# Mutations in a minibinder against a Nostocales 4'-phosphopantetheinyl transferase domain-containing protein

The target is a 4'-phosphopantetheinyl transferase domain-containing protein from Nostocales.

Target sequence: MTTIVQSVRSQKEANKSTKTEPSSTPLFSSESTQKVQIKWLDSGKPILEGLESQQVEVSLSHDDRFCLCVVGRGPQGCDIVAVNHRSQADWMSLFSSDRQFLLNQLIATGYESLDIAGTRLWAAIEALRKAFDTKDISLSIDSQQEDTILFQGQAAGKELYVMTFPVSFTKDSQRMVAAIVNKK

Starting binder: MVLPSRITLDPDEGDEAALELPGGGIIYLIADSADRPADPEALLDRLVNDPEPPERAPGRRYRLRV

All structures and mutation effects described here are computational predictions, not measurements.

## P4Q + V48H

P4Q + V48H is predicted to impair binding relative to the starting design. There, binder loop residue P4 rests against target M163 and F165 and makes a backbone hydrogen bond to T148, while the binder's helical V48 meets target V36 and L48. Polar replacements may suit these nonpolar patches poorly, but the mutant cannot be placed reliably.

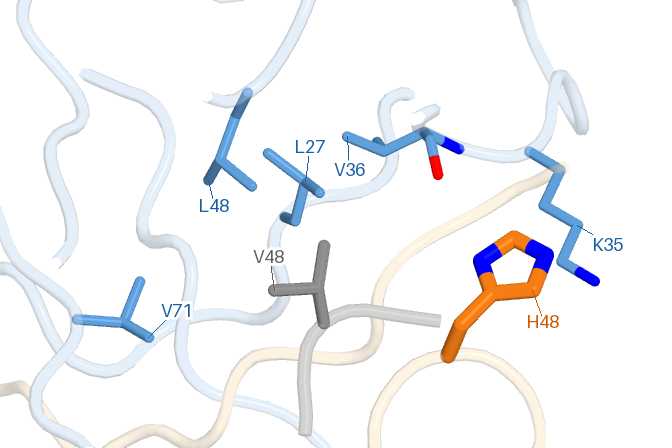
V48H overlaid on the earlier pose, with the old side chain gray, the new one orange, and target residues including V36 and L48 blue. Each close-up shows one of several predicted models, with close polar atoms joined by dashes; the description keeps to bonds found in a majority of the models.

## L29F + P54S

Computed binding holds about level with L29F + P54S. L29, on the binder's third strand, contacts target L68 and V167, whereas binder loop residue P54 has no consistent partner. Phenylalanine preserves the hydrophobic character, though an uncertain pose leaves its fit unknown.

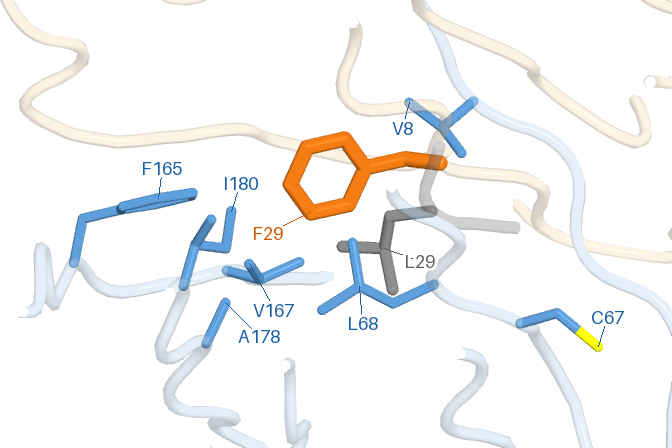
L29F near target L68, F165 and V167.

## I27K + R65V

The pair I27K + R65V is predicted to be neutral. The binder's third-strand I27 lies against target V70 and I180, and its fourth-strand R65 makes no lasting contact. Lysine might be expected to fare badly beside nonpolar residues, and without a dependable pose the tolerance goes unexplained.

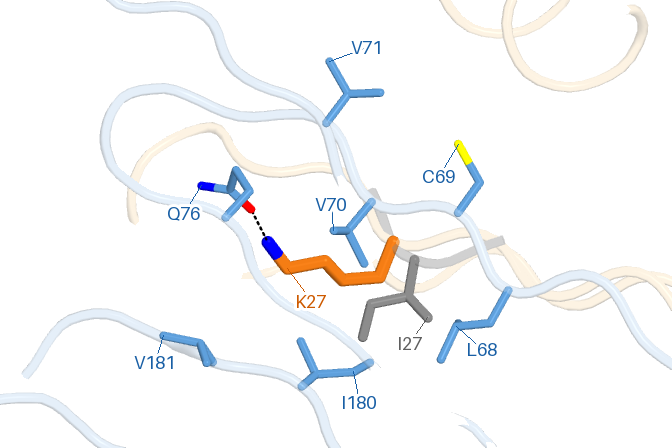
I27K near target V70, Q76 and I180.

## D10G + L29F

D10G + L29F leaves computed binding essentially unchanged. In the binder's first strand, glycine only grazes target F169 and T170, where aspartate leaned on T170. As the pose shifts, binder F29 keeps target L68 and V167 and also reaches I80, F165 and A178. This hydrophobic patch appears to have room for a ring, but the pair brings no net gain.

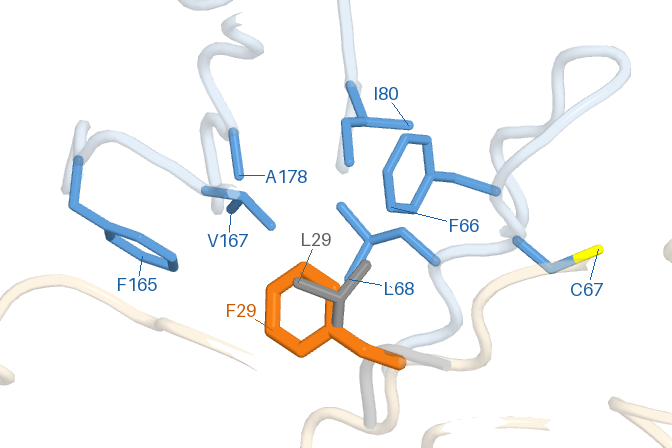
L29F among target L68, I80, F165, V167 and A178.

## D10Y + D32E

The calculation neither favors nor disfavors D10Y + D32E, so the starting design remains the best so far. Binder Y10 touches target T170 as aspartate did. Binder loop residue D32 only brushed target R65, while the longer E32 contacts D64 and R65, hydrogen-bonds to H62 and pairs with the R65 backbone. These exchanges may merely replace bonds to water.

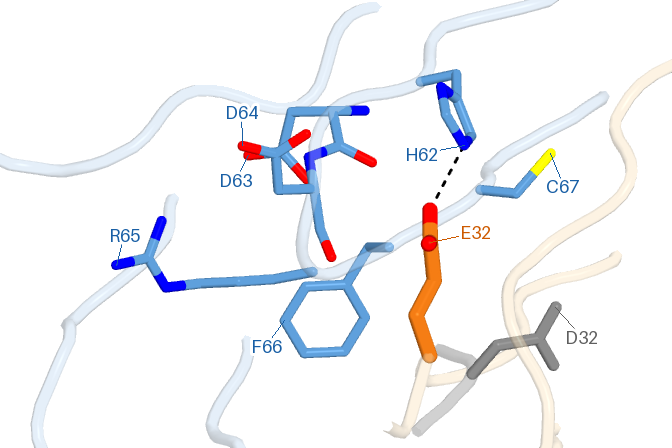
D32E beside target H62, D64 and R65.

## G25A + I27V

Computed binding goes up with G25A + I27V, which becomes the best design so far. Both mutations lie in the binder's third strand. V27 retains isoleucine's contacts with target V70 and I180, and A25 adds faint contacts with target V70 and Q76 to those with V71 and G72. The pose adjusts, bringing binder V48 against target V71. Alanine is less flexible than glycine and valine suits strands, so a steadier strand is plausible, though neither mutation can be credited alone.

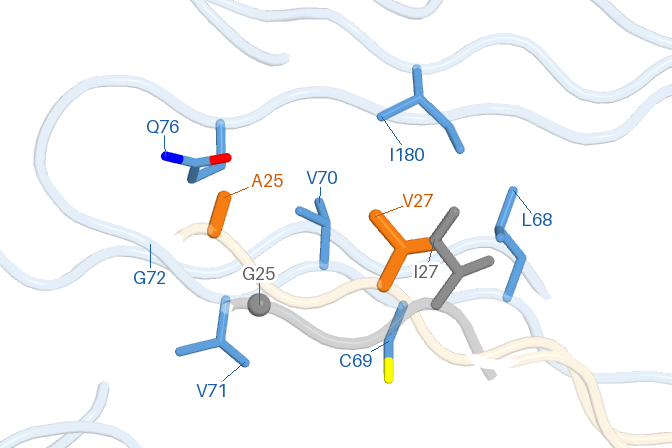
G25A and I27V facing target V70, V71, G72, Q76 and I180.

## T8E + N49S

T8E + N49S makes little difference to computed binding and is not kept. Binder loop residue 8 loses its hydrogen bond to target S168. In the binder's helix, serine gives up asparagine's contacts with target K35 and V36 and just skims K12. Binder V48 also leaves target L48 and V71, while binder L44 gains target L60. The contacts do not explain why these losses cost so little.

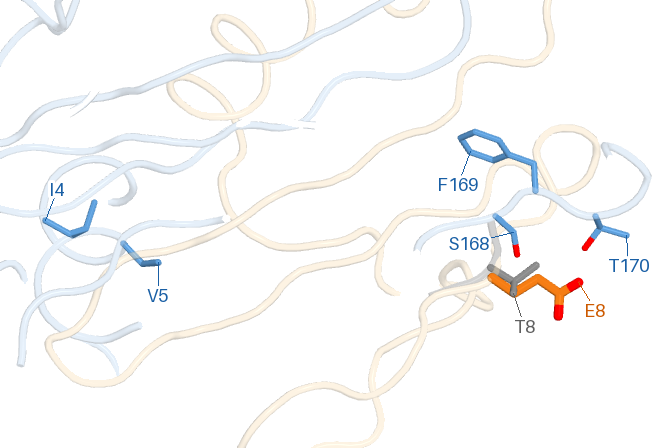
T8E beside target S168 and T170.

## P11L + I30V

P11L + I30V is predicted to improve binding greatly, and both mutations are carried forward. P11, in the binder's first strand, sat against target F169. Leucine instead contacts target V8 and F66 and pairs its backbone with S168 and T170, as binder L9 did at the start. Binder V30 preserves the third strand's backbone bond to target C67.

Proline lacks an amide hydrogen, so replacing it may allow this new strand register, although I30V could contribute. The binder's N-terminal loop also rearranges: I7 takes over from P4 at target T148, M163 and F165, M1 reaches target Y161, and R6 adds a salt bridge to target E146.

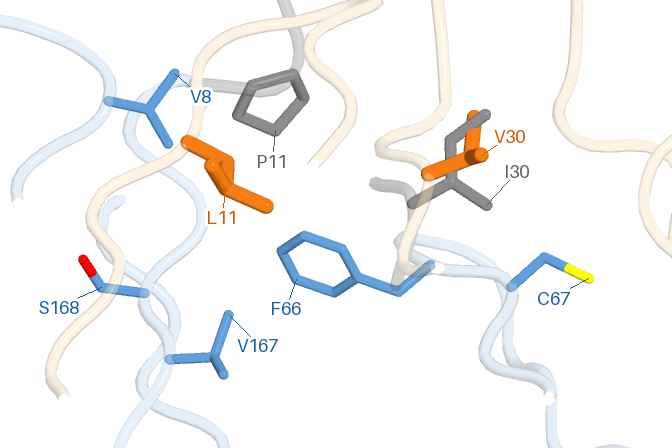
P11L and I30V near target V8, F66, C67 and S168, with the old binder overlaid on the new pose.

## E13F + R61E

By the model, the E13F + R61E mutant is less likely to bind than the best design so far. Binder loop residue E13 touched target F169 and formed a salt bridge with K171. Phenylalanine holds neither contact, although binder D12 picks up the bridge. Position 61, in the binder's fourth strand, has no stable target contact in either form, but its charge reversal could act indirectly.

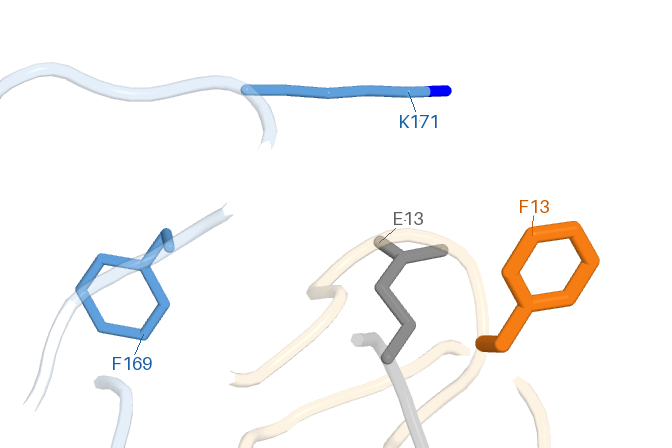
E13F with target F169 and K171.

## I7F + R60E

Computed binding goes down with I7F + R60E. Binder F7 still meets target M163 and F165 but lacks isoleucine's backbone bond to T148, and the binder's fourth-strand residue 60 loses target K12. Binder R6 also loses its salt bridge to target D147, and binder L19 leaves target F165. The bulkier ring may displace the loop, but the charge reversal could matter as much.

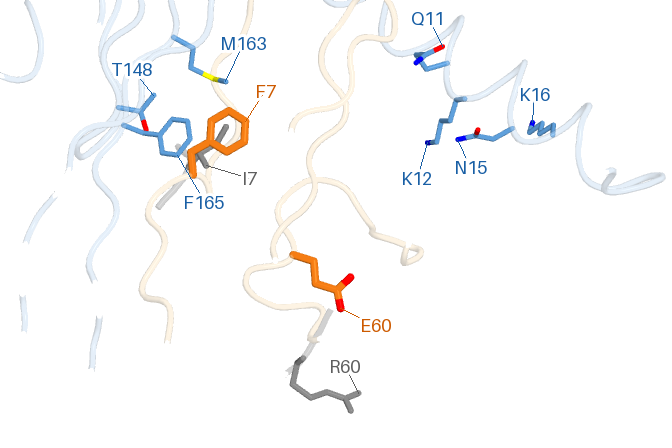
I7F and R60E with target K12, T148, M163 and F165.

## I7V + R61E

The calculation strongly disfavors I7V + R61E. Binder V7 keeps target T148 and F165 but no longer reaches M163, and binder E61 again has no regular partner. Binder L19 and A31 lose target F165 and F169, respectively. Isoleucine may fit this site better than either a smaller or a larger residue, though each alternative comes with an arginine-to-glutamate change.

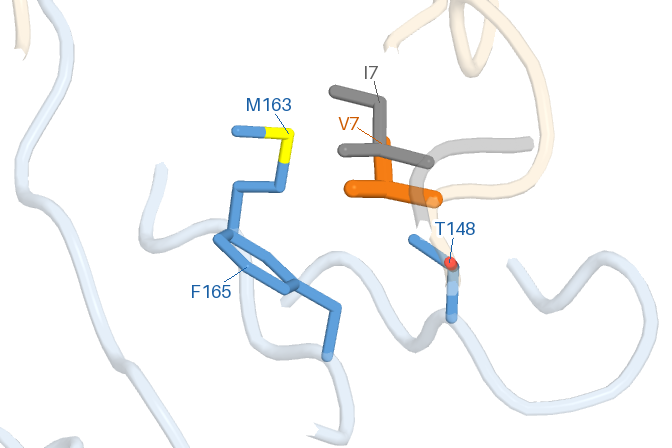
I7V beside target T148, M163 and F165.

## L11Y + L21K

L11Y + L21K is predicted to be highly deleterious. Binder Y11 contacts target F169 and hydrogen-bonds to D172, abandoning leucine's backbone pairing with S168 and T170. On the binder's second strand, K21 keeps target N182 and adds I180 and hydrogen bonds to Q76 and the V181 backbone. Binder P4 returns to its original site, suggesting that the pair undoes the rearranged register at a cost the new bonds cannot repay.

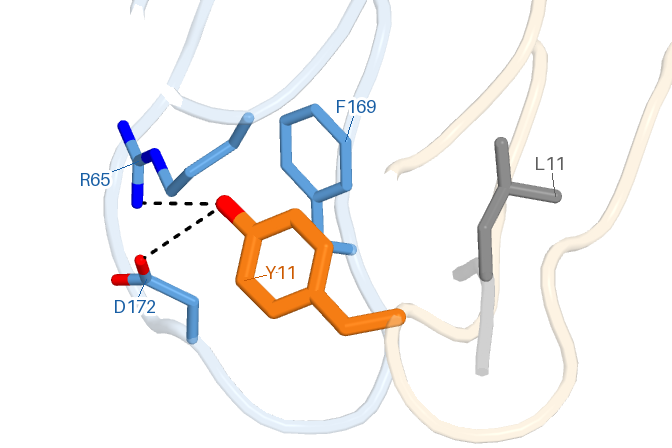
L11Y near target R65, F169 and D172, with the old binder overlaid on the new pose.

## R6P + L44D

Computed binding falls sharply with R6P + L44D. Binder R6 formed salt bridges with target E146 and D147, and the binder's helical L44 nestled against target I38, P46 and V58. No trustworthy pose emerges, but removing a complementary charge and placing a carboxylate in a hydrophobic patch are both plausible causes.

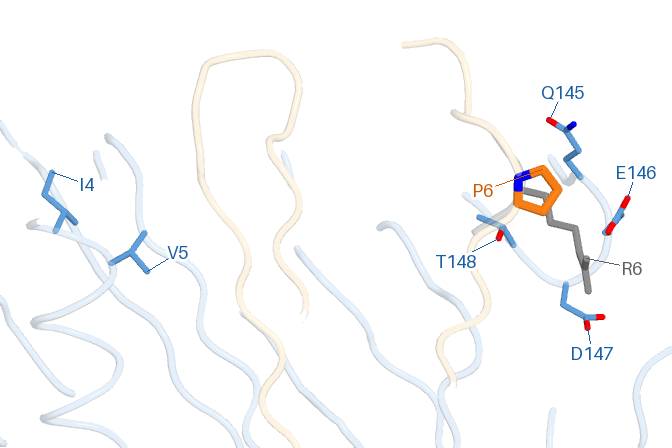
R6P near target Q145, E146 and D147.

## A38L + E41R

A38L + E41R is predicted to be beneficial and becomes the best design so far. In the loop before the binder's helix, alanine scarcely reached target C67, whereas leucine lies against F66. Binder helix residue 41 contacts target W40 with either charge, and binder L44 now joins it there. Fuller coverage of these aromatic residues may explain the gain, which comes even as binder L11 loses target V8.

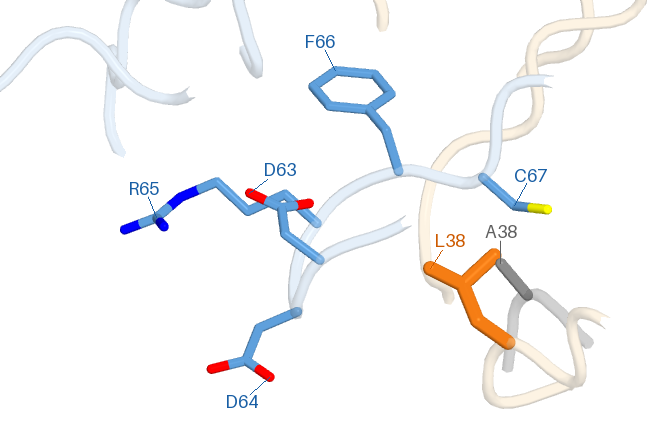
A38L beside target F66 and C67.

## I26Q + L29E

The I26Q + L29E mutant is far less likely to bind, by the model. In the binder's third strand, I26 touched target L27 and paired with the V71 backbone, while binder L29 met target F66, L68 and V167. The binder now adopts a different pose in which neither replacement holds a contact. The cost of burying glutamate is a likely cause, though glutamine may share the blame.

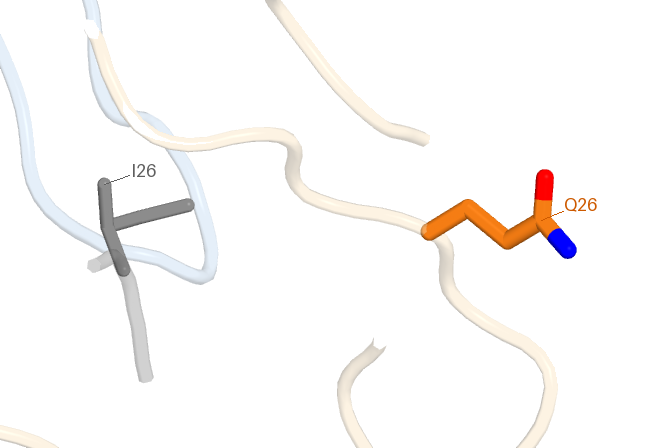
I26Q with the old binder overlaid on the new pose and no target residue near enough to draw.

## R41E + L64A

R41E + L64A is predicted to be neutral and is not adopted. Binder residue 41 stays against target W40, and the binder's fourth-strand A64 lightly touches target Q6, where leucine had no persistent contact. Tolerance of the restored glutamate hints that A38L supplied the earlier gain, though L64A clouds the comparison.

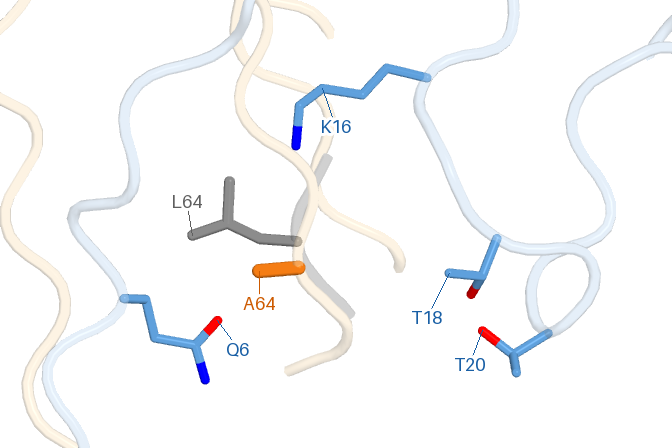
L64A with target Q6, K16, T18 and T20.

## P11L + G25A + I27V + I30V + A38L + E41R

The best design overall carries these six mutations. Its interface is confidently modelled, and it is predicted to bind far better than the starting design.

Final binder: MVLPSRITLDLDEGDEAALELPGGAIVYLVADSADRPLDPRALLDRLVNDPEPPERAPGRRYRLRV

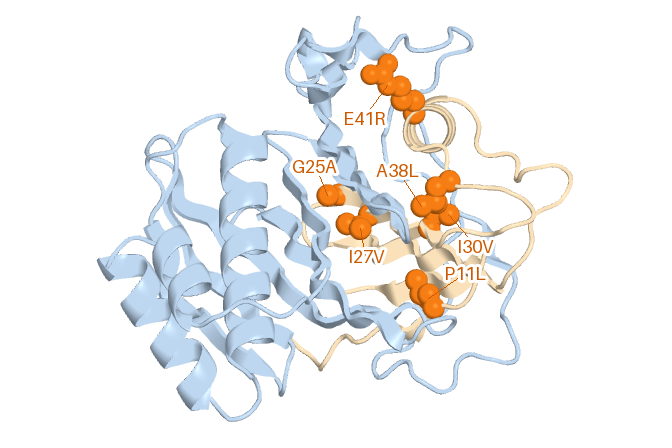
The final complex, with the target pale blue, the binder pale orange and side chains that differ from the start as orange spheres.

The predictions favor a binder that pairs backbones with two stretches of the target: binder L9 and L11 with target P166, S168 and T170, and binder I26, Y28 and V30 with target V71, C69 and C67. Hydrophobic side chains accompany this pairing. The favored design has isoleucine at binder position 7 for target M163 and F165, leucines at 11 and 38 for target F66, and alanine at 25 with valine at 27 near target V70. Binder position 29 accepts leucine or phenylalanine against target L68 and V167, and the binder's helical L44 covers target I38, W40, P46 and V58.

Complementary charges sit in the loops, with binder R6 at target E146 and D147 and binder E13 at target K171, while binder position 41 appears to take either charge. Judging from paired mutations only, the predictions disfavor polar or charged replacements at binder positions 26, 29 and 44, proline at 6, proline or tyrosine at 11, resizing I7, and glutamate at 60 or 61. They appear to reward strand register and well-fitted nonpolar contacts more than additional side-chain hydrogen bonds.